The target is a bacterial FAS1-like dehydratase domain-containing protein. Its site is a mostly helical surface, which a 91-residue minibinder meets with its β-strands.

Target sequence: MVEFKTISYEAVTVGERFMSDDFLIKPEDVETFAFAVDDHHPWYFEDSPFGGKIAHPVLLGNQALLMRHSKYIVPAGLHAKMHFEFVEPIRVGMRVRTRGKVIDKYEKRGRHYMATEFETRDEENGTVLTRGRFTQMIFPESGVHRETTNG

Starting binder: LSIADLPEGEDDEITAYLHVGAGAVAVLGNGEWLGIIRLENPEESISDFLRELAARNKRVRLVAEVDEDREENLRRSLREVPVPVEIRVTR

The predicted pose of the binder on its target:
């Protein structure tokens, strides 16, 4: 049985893959996020031209970060920069999953970074809903416990 | 998503968006979308939720959306919480 270790520059390999848990798109998720971003477009609350209610496209934006927990303990507060492409409407009732691949790791000005490419798909038919990339700072293994927080 | 997954620090800002009707809180950290935390009985649990956040972070605020029928109970639950609260009532 694999024990998860804390994510570090040395542990991560280019080509490594991540997978989120599946996520059922519920009306409650759509409505709560719409409230949070102050976007009250009727399609979040009523039928849309796409078949039922749809979500704000950023609803799934956190899934790219969550998939790393499939392999690593990821400390809170790590910096990430995200870029998204919204491909198809996210409909209530879809069961989705996000999969990612490490495409690069590098050092810049003494800091260590990991770049990950990802897609979120409808698990029923494989339709791509969202694709994107994020770059995050990670620590070298020697600094993992000392650099995570002073909370 | 749980409170343990959120940023923990004196300078980190946490904004909680409680949708009482949905029984869920959307959480932003420093302006970034973090995820949703479920609260099955928001009127009963939101105060403890906020106190836990406030113990970890100095900059916590709540924005809540609530139906008229549940407004009084929500306001009672929030009377003495240690964070700024904005309540938006829907019909």
């Amino acid at each position: 049985m694999v024990e998860f270790k804390t994510i570090s520059y040395e542990a991560v390999t280019v080509g490594e893959r991540f997978m989120s848990d599946d996520f059922l798109i519920k009306p409650e998720d759509v409505e709560t996020f719409a409230f949070a971003v102050d976007d009250h477009h009727p399609w979040y609350f009523e039928d849309s031209p796409f078949g039922g209610k749809i979500a704000h496209p950023v609803l799934l934006g956190n899934q790219a970060l969550l998939m790393r927990h499939s392999k690593y303990i990821v400390p809170a507060g790590l910096h990430a920069k995200m870029h998204f492409e919204f491909v198809e409407p996210i409909r209530v009732g879809m069961r989705v999953r996000t999969r990612g691949k490490v495409i690069d790791k590098y050092e810049k000005r003494g800091r260590h970074y990991m770049a990950t490419e990802f897609e979120t798909r409808d698990e029923e038919n494989g339709t791509v809903l969202t694709r994107g990339r994020f770059t995050q700072m990670i620590f070298p293994e020697s600094g993992v416990h000392r650099e995570t927080t002073n909370g | 998503l749980s409170i343990a997954d959120l940023p923990e620090g004196e300078d980190d800002e946490i904004t909680a968006y409680l949708h009482v009707g949905a029984g869920a809180v959307a959480v932003l950290g420093n302006g970034e979308w973090l995820g949703i935390i479920r609260l099955e009985n928001p009127e009963e649990s939101i105060s403890d939720f906020l106190r836990e956040l406030a113990a970890r972070n100095k900059r916590v605020r709540l924005v809540a959306e609530v139906d008229e029928d549940r407004e009084e109970n929500l306001r009672r639950s929030l009377r003495e919480v240690p964070v700024p609260v904005e309540i938006r009532v829907t019909r």

Initially, binder Y17, H19, V63 and E65 surround target F35, binder W33 lies against target F33 and N62, and binder R38 forms a salt bridge with target D29. Each variant is built on and compared with the template, the best design so far. All structures and effects are computed rather than measured, and real binding may differ.

## Variant 1: L34S

The predicted effect of L34S is unfavorable for binding. Binder L34, on strand 3, hydrogen-bonds to target N62 through its backbone. Serine could keep that bond, yet the variant has no reliable placement on the target, suggesting that leucine helps hold the strand in position. The template is unchanged.

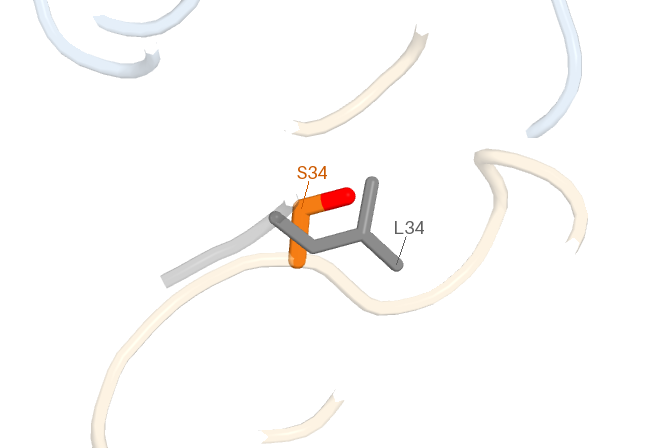
L34S overlaid on the template's pose, with the old side chain gray and the new one orange; target residues, blue in other close-ups, are too distant to appear. Dashes in these pictures mark polar contacts in a single prediction; the text follows the consensus of the predictions, so the two can differ.

## Variant 2: A24R/W33Y

Carrying A24R/W33Y, the binder is predicted to interact far more strongly than the template. On strand 2, A24 touches only target T32, whereas R24 also reaches E28 and forms a salt bridge with D29. Arginine suits this acidic patch, despite the positive target K26 nearby.

On strand 3, Y33 keeps tryptophan's contact with target F33 and its hydrogen bond to the L59 backbone, while packing against L59 in place of N62. Binder I36 gains target T32, and binder R38 loses its salt bridge. Neither edit can be credited alone, and both enter the template.

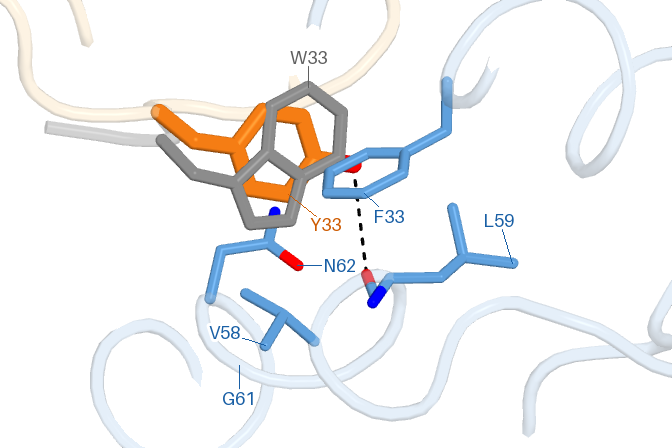
W33Y with target F33, V58, L59, G61 and N62.

## Variant 3: Y33L

With Y33L, predicted binding deteriorates sharply versus the template. Leucine still touches target F33 but loses both the packing and the hydrogen bond to L59, and binder I36 parts from target D29 and T32. The position appears to need an aromatic ring bearing a hydrogen-bond donor, and Y33 stays.

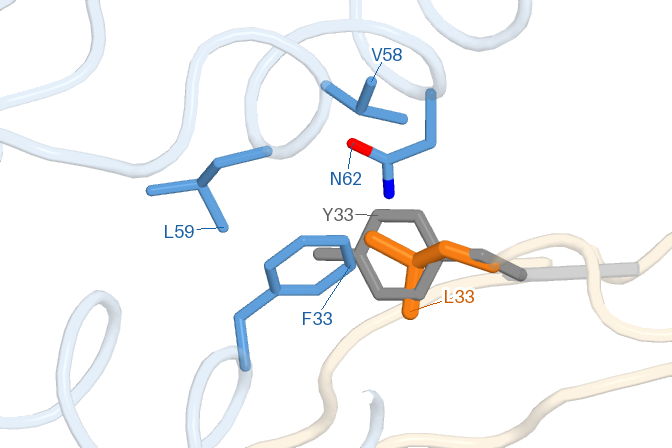
Y33L with target F33, V58, L59 and N62.

## Variant 4: A22Y/E65V

The computed effect of A22Y/E65V is unfavorable for binding. In a binder loop, Y22 keeps alanine's contact with target E28 and adds packing and a hydrogen bond to E31. On strand 4, V65 gives up glutamate's contact with target F35. The binder shifts, gaining contacts elsewhere but losing the bond between its L34 backbone and target N62. Either edit could be responsible, and neither is kept.

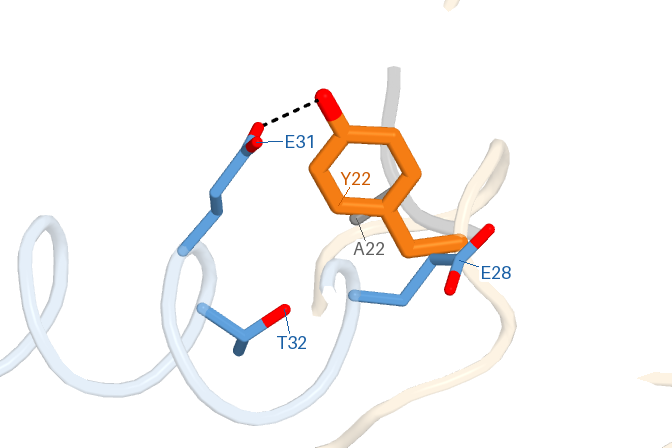
A22Y with target E28, E31 and T32.

## Variant 5: Y17I

Carrying Y17I, the binder forms a far weaker modelled interaction than the template. Y17, on strand 1, rests on target F35 and A36, while isoleucine reaches only A36. The pose moves, and binder V63 also loses target F35. The shorter, branched side chain probably cannot replace the ring against this phenylalanine, so Y17 remains.

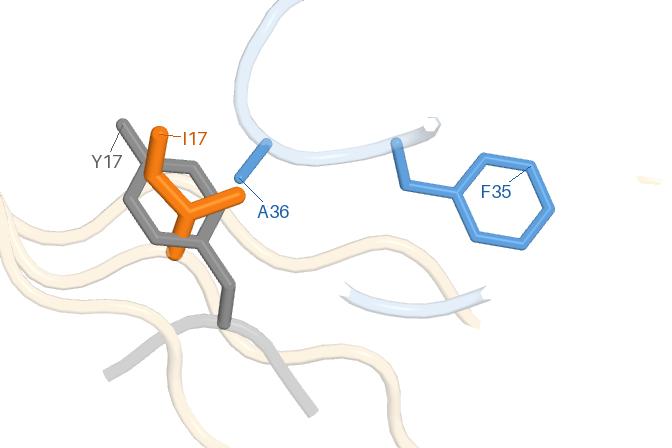
Y17I with target F35 and A36.

## Variant 6: A26S

A26S is expected to be strongly unfavorable for binding. Binder A26, on strand 2, only grazes target T32 and A36, yet with serine no dependable complex is predicted. One possibility is that the added hydroxyl would be buried without a hydrogen-bond partner. Alanine is retained.

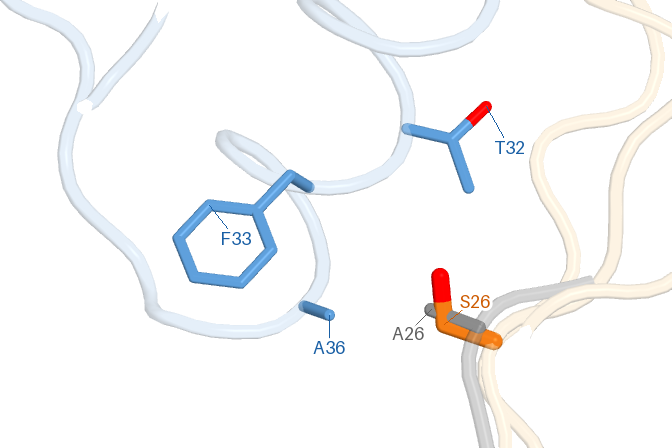
A26S overlaid on the template's pose, with target T32, F33 and A36.

## Variant 7: E65Y

With E65Y, computed binding falls far below that of the template. Binder E65 lies against target F35, presumably through its methylene groups, and tyrosine leaves the binder's placement uncertain. A bulky ring may crowd the side chains already gathered there. The edit is dropped.

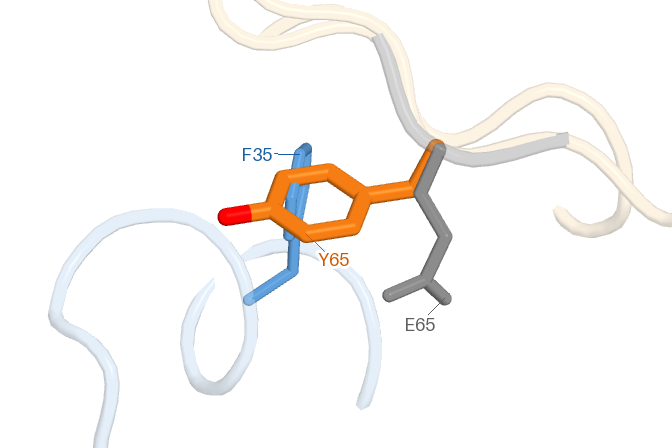
E65Y overlaid on the template's pose, with target F35.

## Variant 8: R24T

The predicted effect of R24T is highly unfavorable for binding. Binder R24 runs along target E28, D29 and T32 and pairs with the D29 carboxylate, whereas the threonine variant has no well-defined bound position. Threonine lacks both the reach and the charge, which likely explains the loss. R24 stays.

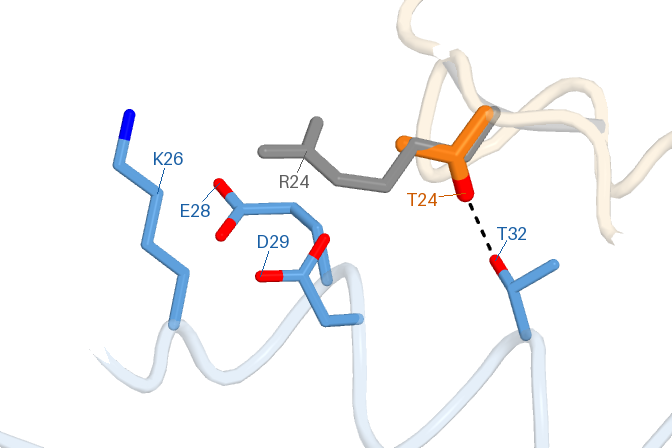
R24T with target K26, E28, D29 and T32.

## Variant 9: L28W

Carrying L28W, the binder is predicted to interact more strongly than the template. On strand 2, L28 merely brushes target A36, while tryptophan packs against F33, A36 and V37. The broad indole plausibly covers a hydrophobic patch that leucine leaves open. Binder R24 loses its packing against target D29 but keeps the salt bridge. L28W joins the template.

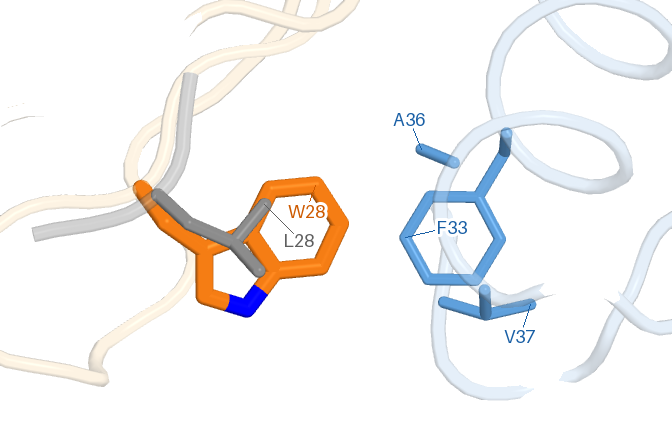
L28W with target F33, A36 and V37.

## Variant 10: R24Y

With R24Y, modelled binding deteriorates steeply versus the template. The edit removes the arginine that contacts target E28 and T32 and bridges to D29, and no reliable arrangement emerges. Since neither a small nor a large neutral residue replaces it, a positive charge on a flexible chain seems more important than bulk. R24 is kept.

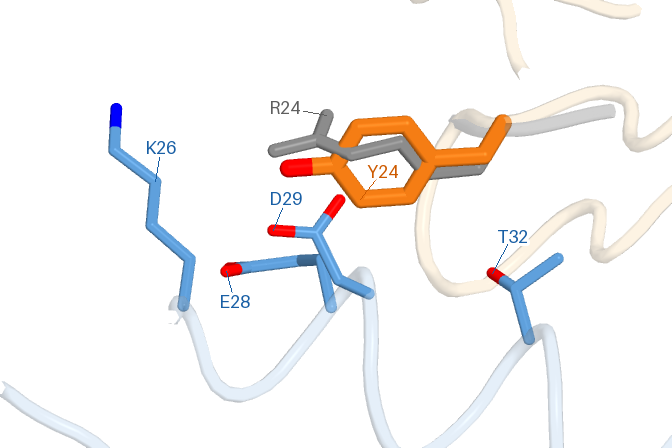
R24Y overlaid on the template's pose, with target K26, E28, D29 and T32.

## Variant 11: L18Y/A64G

The expected effect of L18Y/A64G is strongly unfavorable for binding. These positions, on strands 1 and 4, hardly meet target F35 before or after the edits. However, the binder moves, and its H19 loses target E31, T32 and F35. Added bulk at 18 or flexibility at 64 may disturb the sheet. Neither edit is retained.

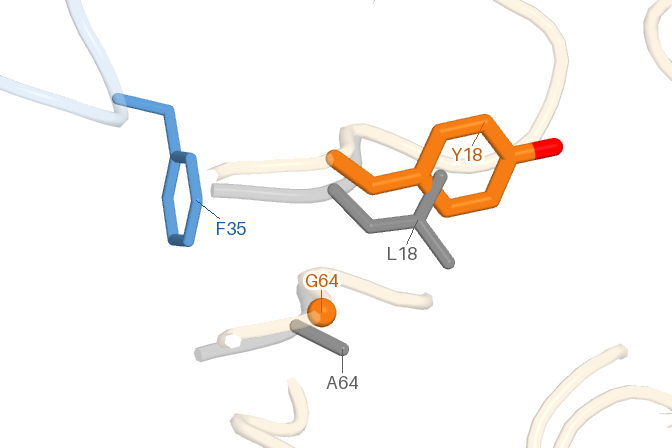
L18Y/A64G with target F35.

## Variant 12: Y17F/Y33W

Carrying Y17F/Y33W, the binder forms a weaker computed interaction than the template. F17 preserves the contacts with target F35 and A36. W33 keeps target F33, N62 and the hydrogen bond to the L59 backbone, but packs against G61 instead of L59, while binder W28 loses target A36. The cost could come from the larger ring at 33 or the missing hydroxyl at 17. Both tyrosines stay.

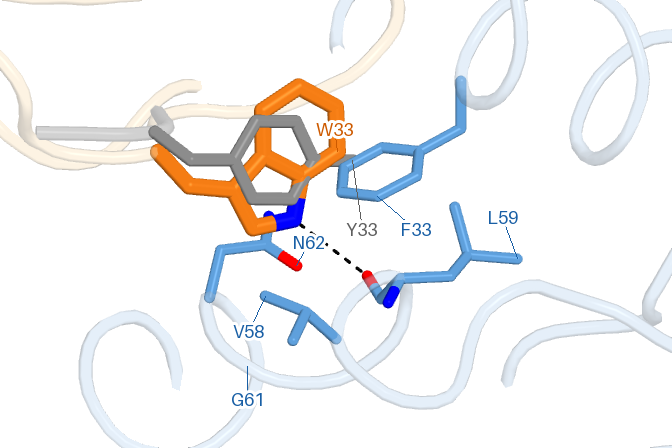
Y33W with target F33, V58, L59, G61 and N62.

## Variant 13: Y17R/V25L

With Y17R/V25L, predicted binding drops far below that of the template, and the bound geometry becomes uncertain. Y17R puts a charge where a ring meets the nonpolar target F35 and A36. V25L alters a strand 2 residue that only skims target T32. Losing the ring would be consistent with Y17I, but the two edits cannot be separated here, and both are discarded.

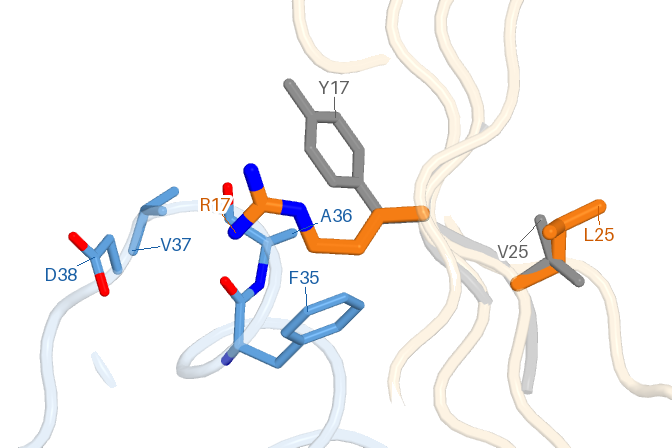
Y17R/V25L overlaid on the template's pose, with target F35, A36, V37 and D38.

## Variant 14: E65P

The modelled effect of E65P is highly unfavorable for binding. Proline still touches target F35, but binder Y17 loses that residue and binder Y33 loses target N62. Lacking a backbone NH, proline may distort strand 4 and unsettle the wider interface. E65 remains.

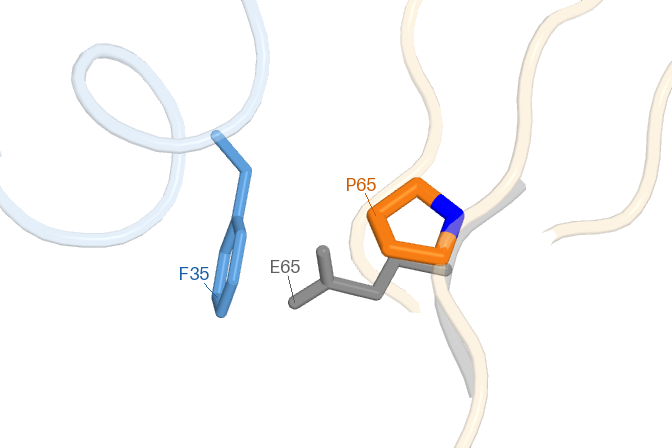
E65P with target F35.

## Variant 15: G35Q

Carrying G35Q, the binder is expected to interact far more weakly than the template. Glycine and glutamine at this strand 3 position both make only marginal contact with target N62, and binder R24 ends up farther from target K26. These contacts do not explain the loss. Glycine is kept.

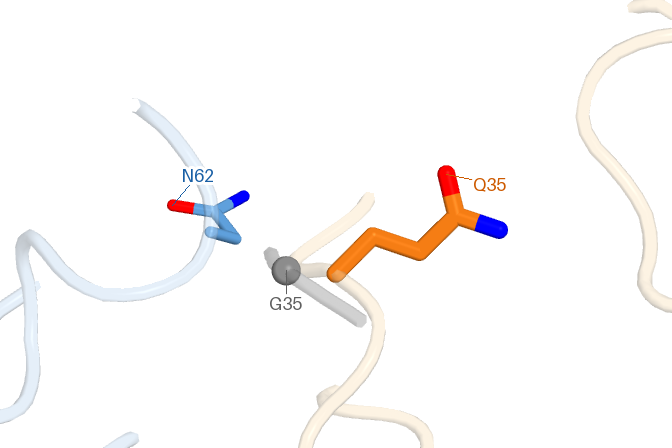
G35Q with target N62.

## Variant 16: A64L/R88Q

With A64L/R88Q, computed binding deteriorates greatly versus the template. Binder A64 and R88, on strands 4 and 5, scarcely reach target F35, yet the variant cannot be placed with confidence. An indirect effect on the binder's fold is possible, though neither edit is isolated. The template stands.

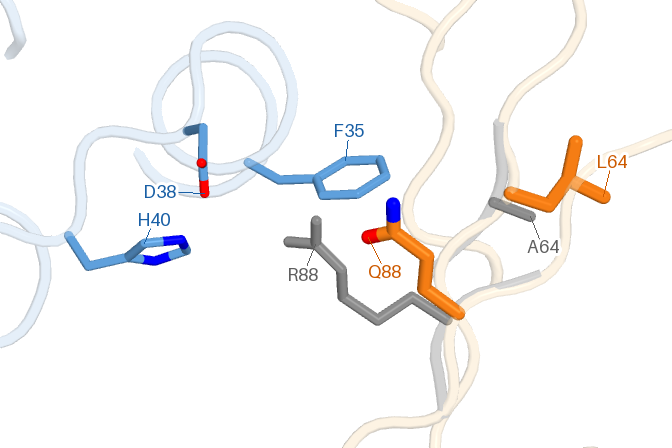
A64L/R88Q overlaid on the template's pose, with target F35, D38 and H40.

## Final design and target preferences

The best design carries A24R/L28W/W33Y. Its interface is confidently modelled, and its predicted binding is far better than that of the start.

Final binder: LSIADLPEGEDDEITAYLHVGAGRVAVWGNGEYLGIIRLENPEESISDFLRELAARNKRVRLVAEVDEDREENLRRSLREVPVPVEIRVTR

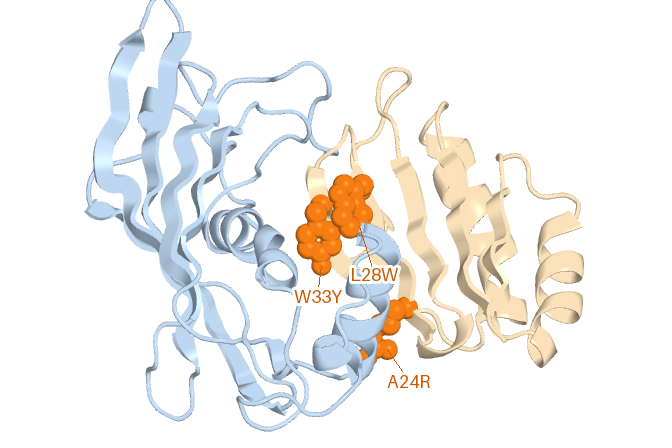
The final complex, with the target pale blue, the binder pale orange and the side chains changed by A24R/L28W/W33Y as orange spheres.

The predictions favor a binder that matches the target's acidic patch with charge and its nonpolar surface with rings. At binder position 24, they favor a long, positive arginine that reaches target D29. At 28, a broad tryptophan covers target F33, A36 and V37. At 33, an aromatic donor packs against target F33 and hydrogen-bonds to the L59 backbone, with tyrosine outranking tryptophan in comparisons that always include a second edit. Around target F35, the favored arrangement is an aromatic residue at binder 17, supported by H19, V63 and E65.

The predictions disfavor threonine or tyrosine at binder 24, aliphatic replacements for the rings at 17 and 33, and tyrosine or proline at 65. They also favor leaving binder A26, L34 and G35 in place, since even a side chain with little direct contact can be costly to change.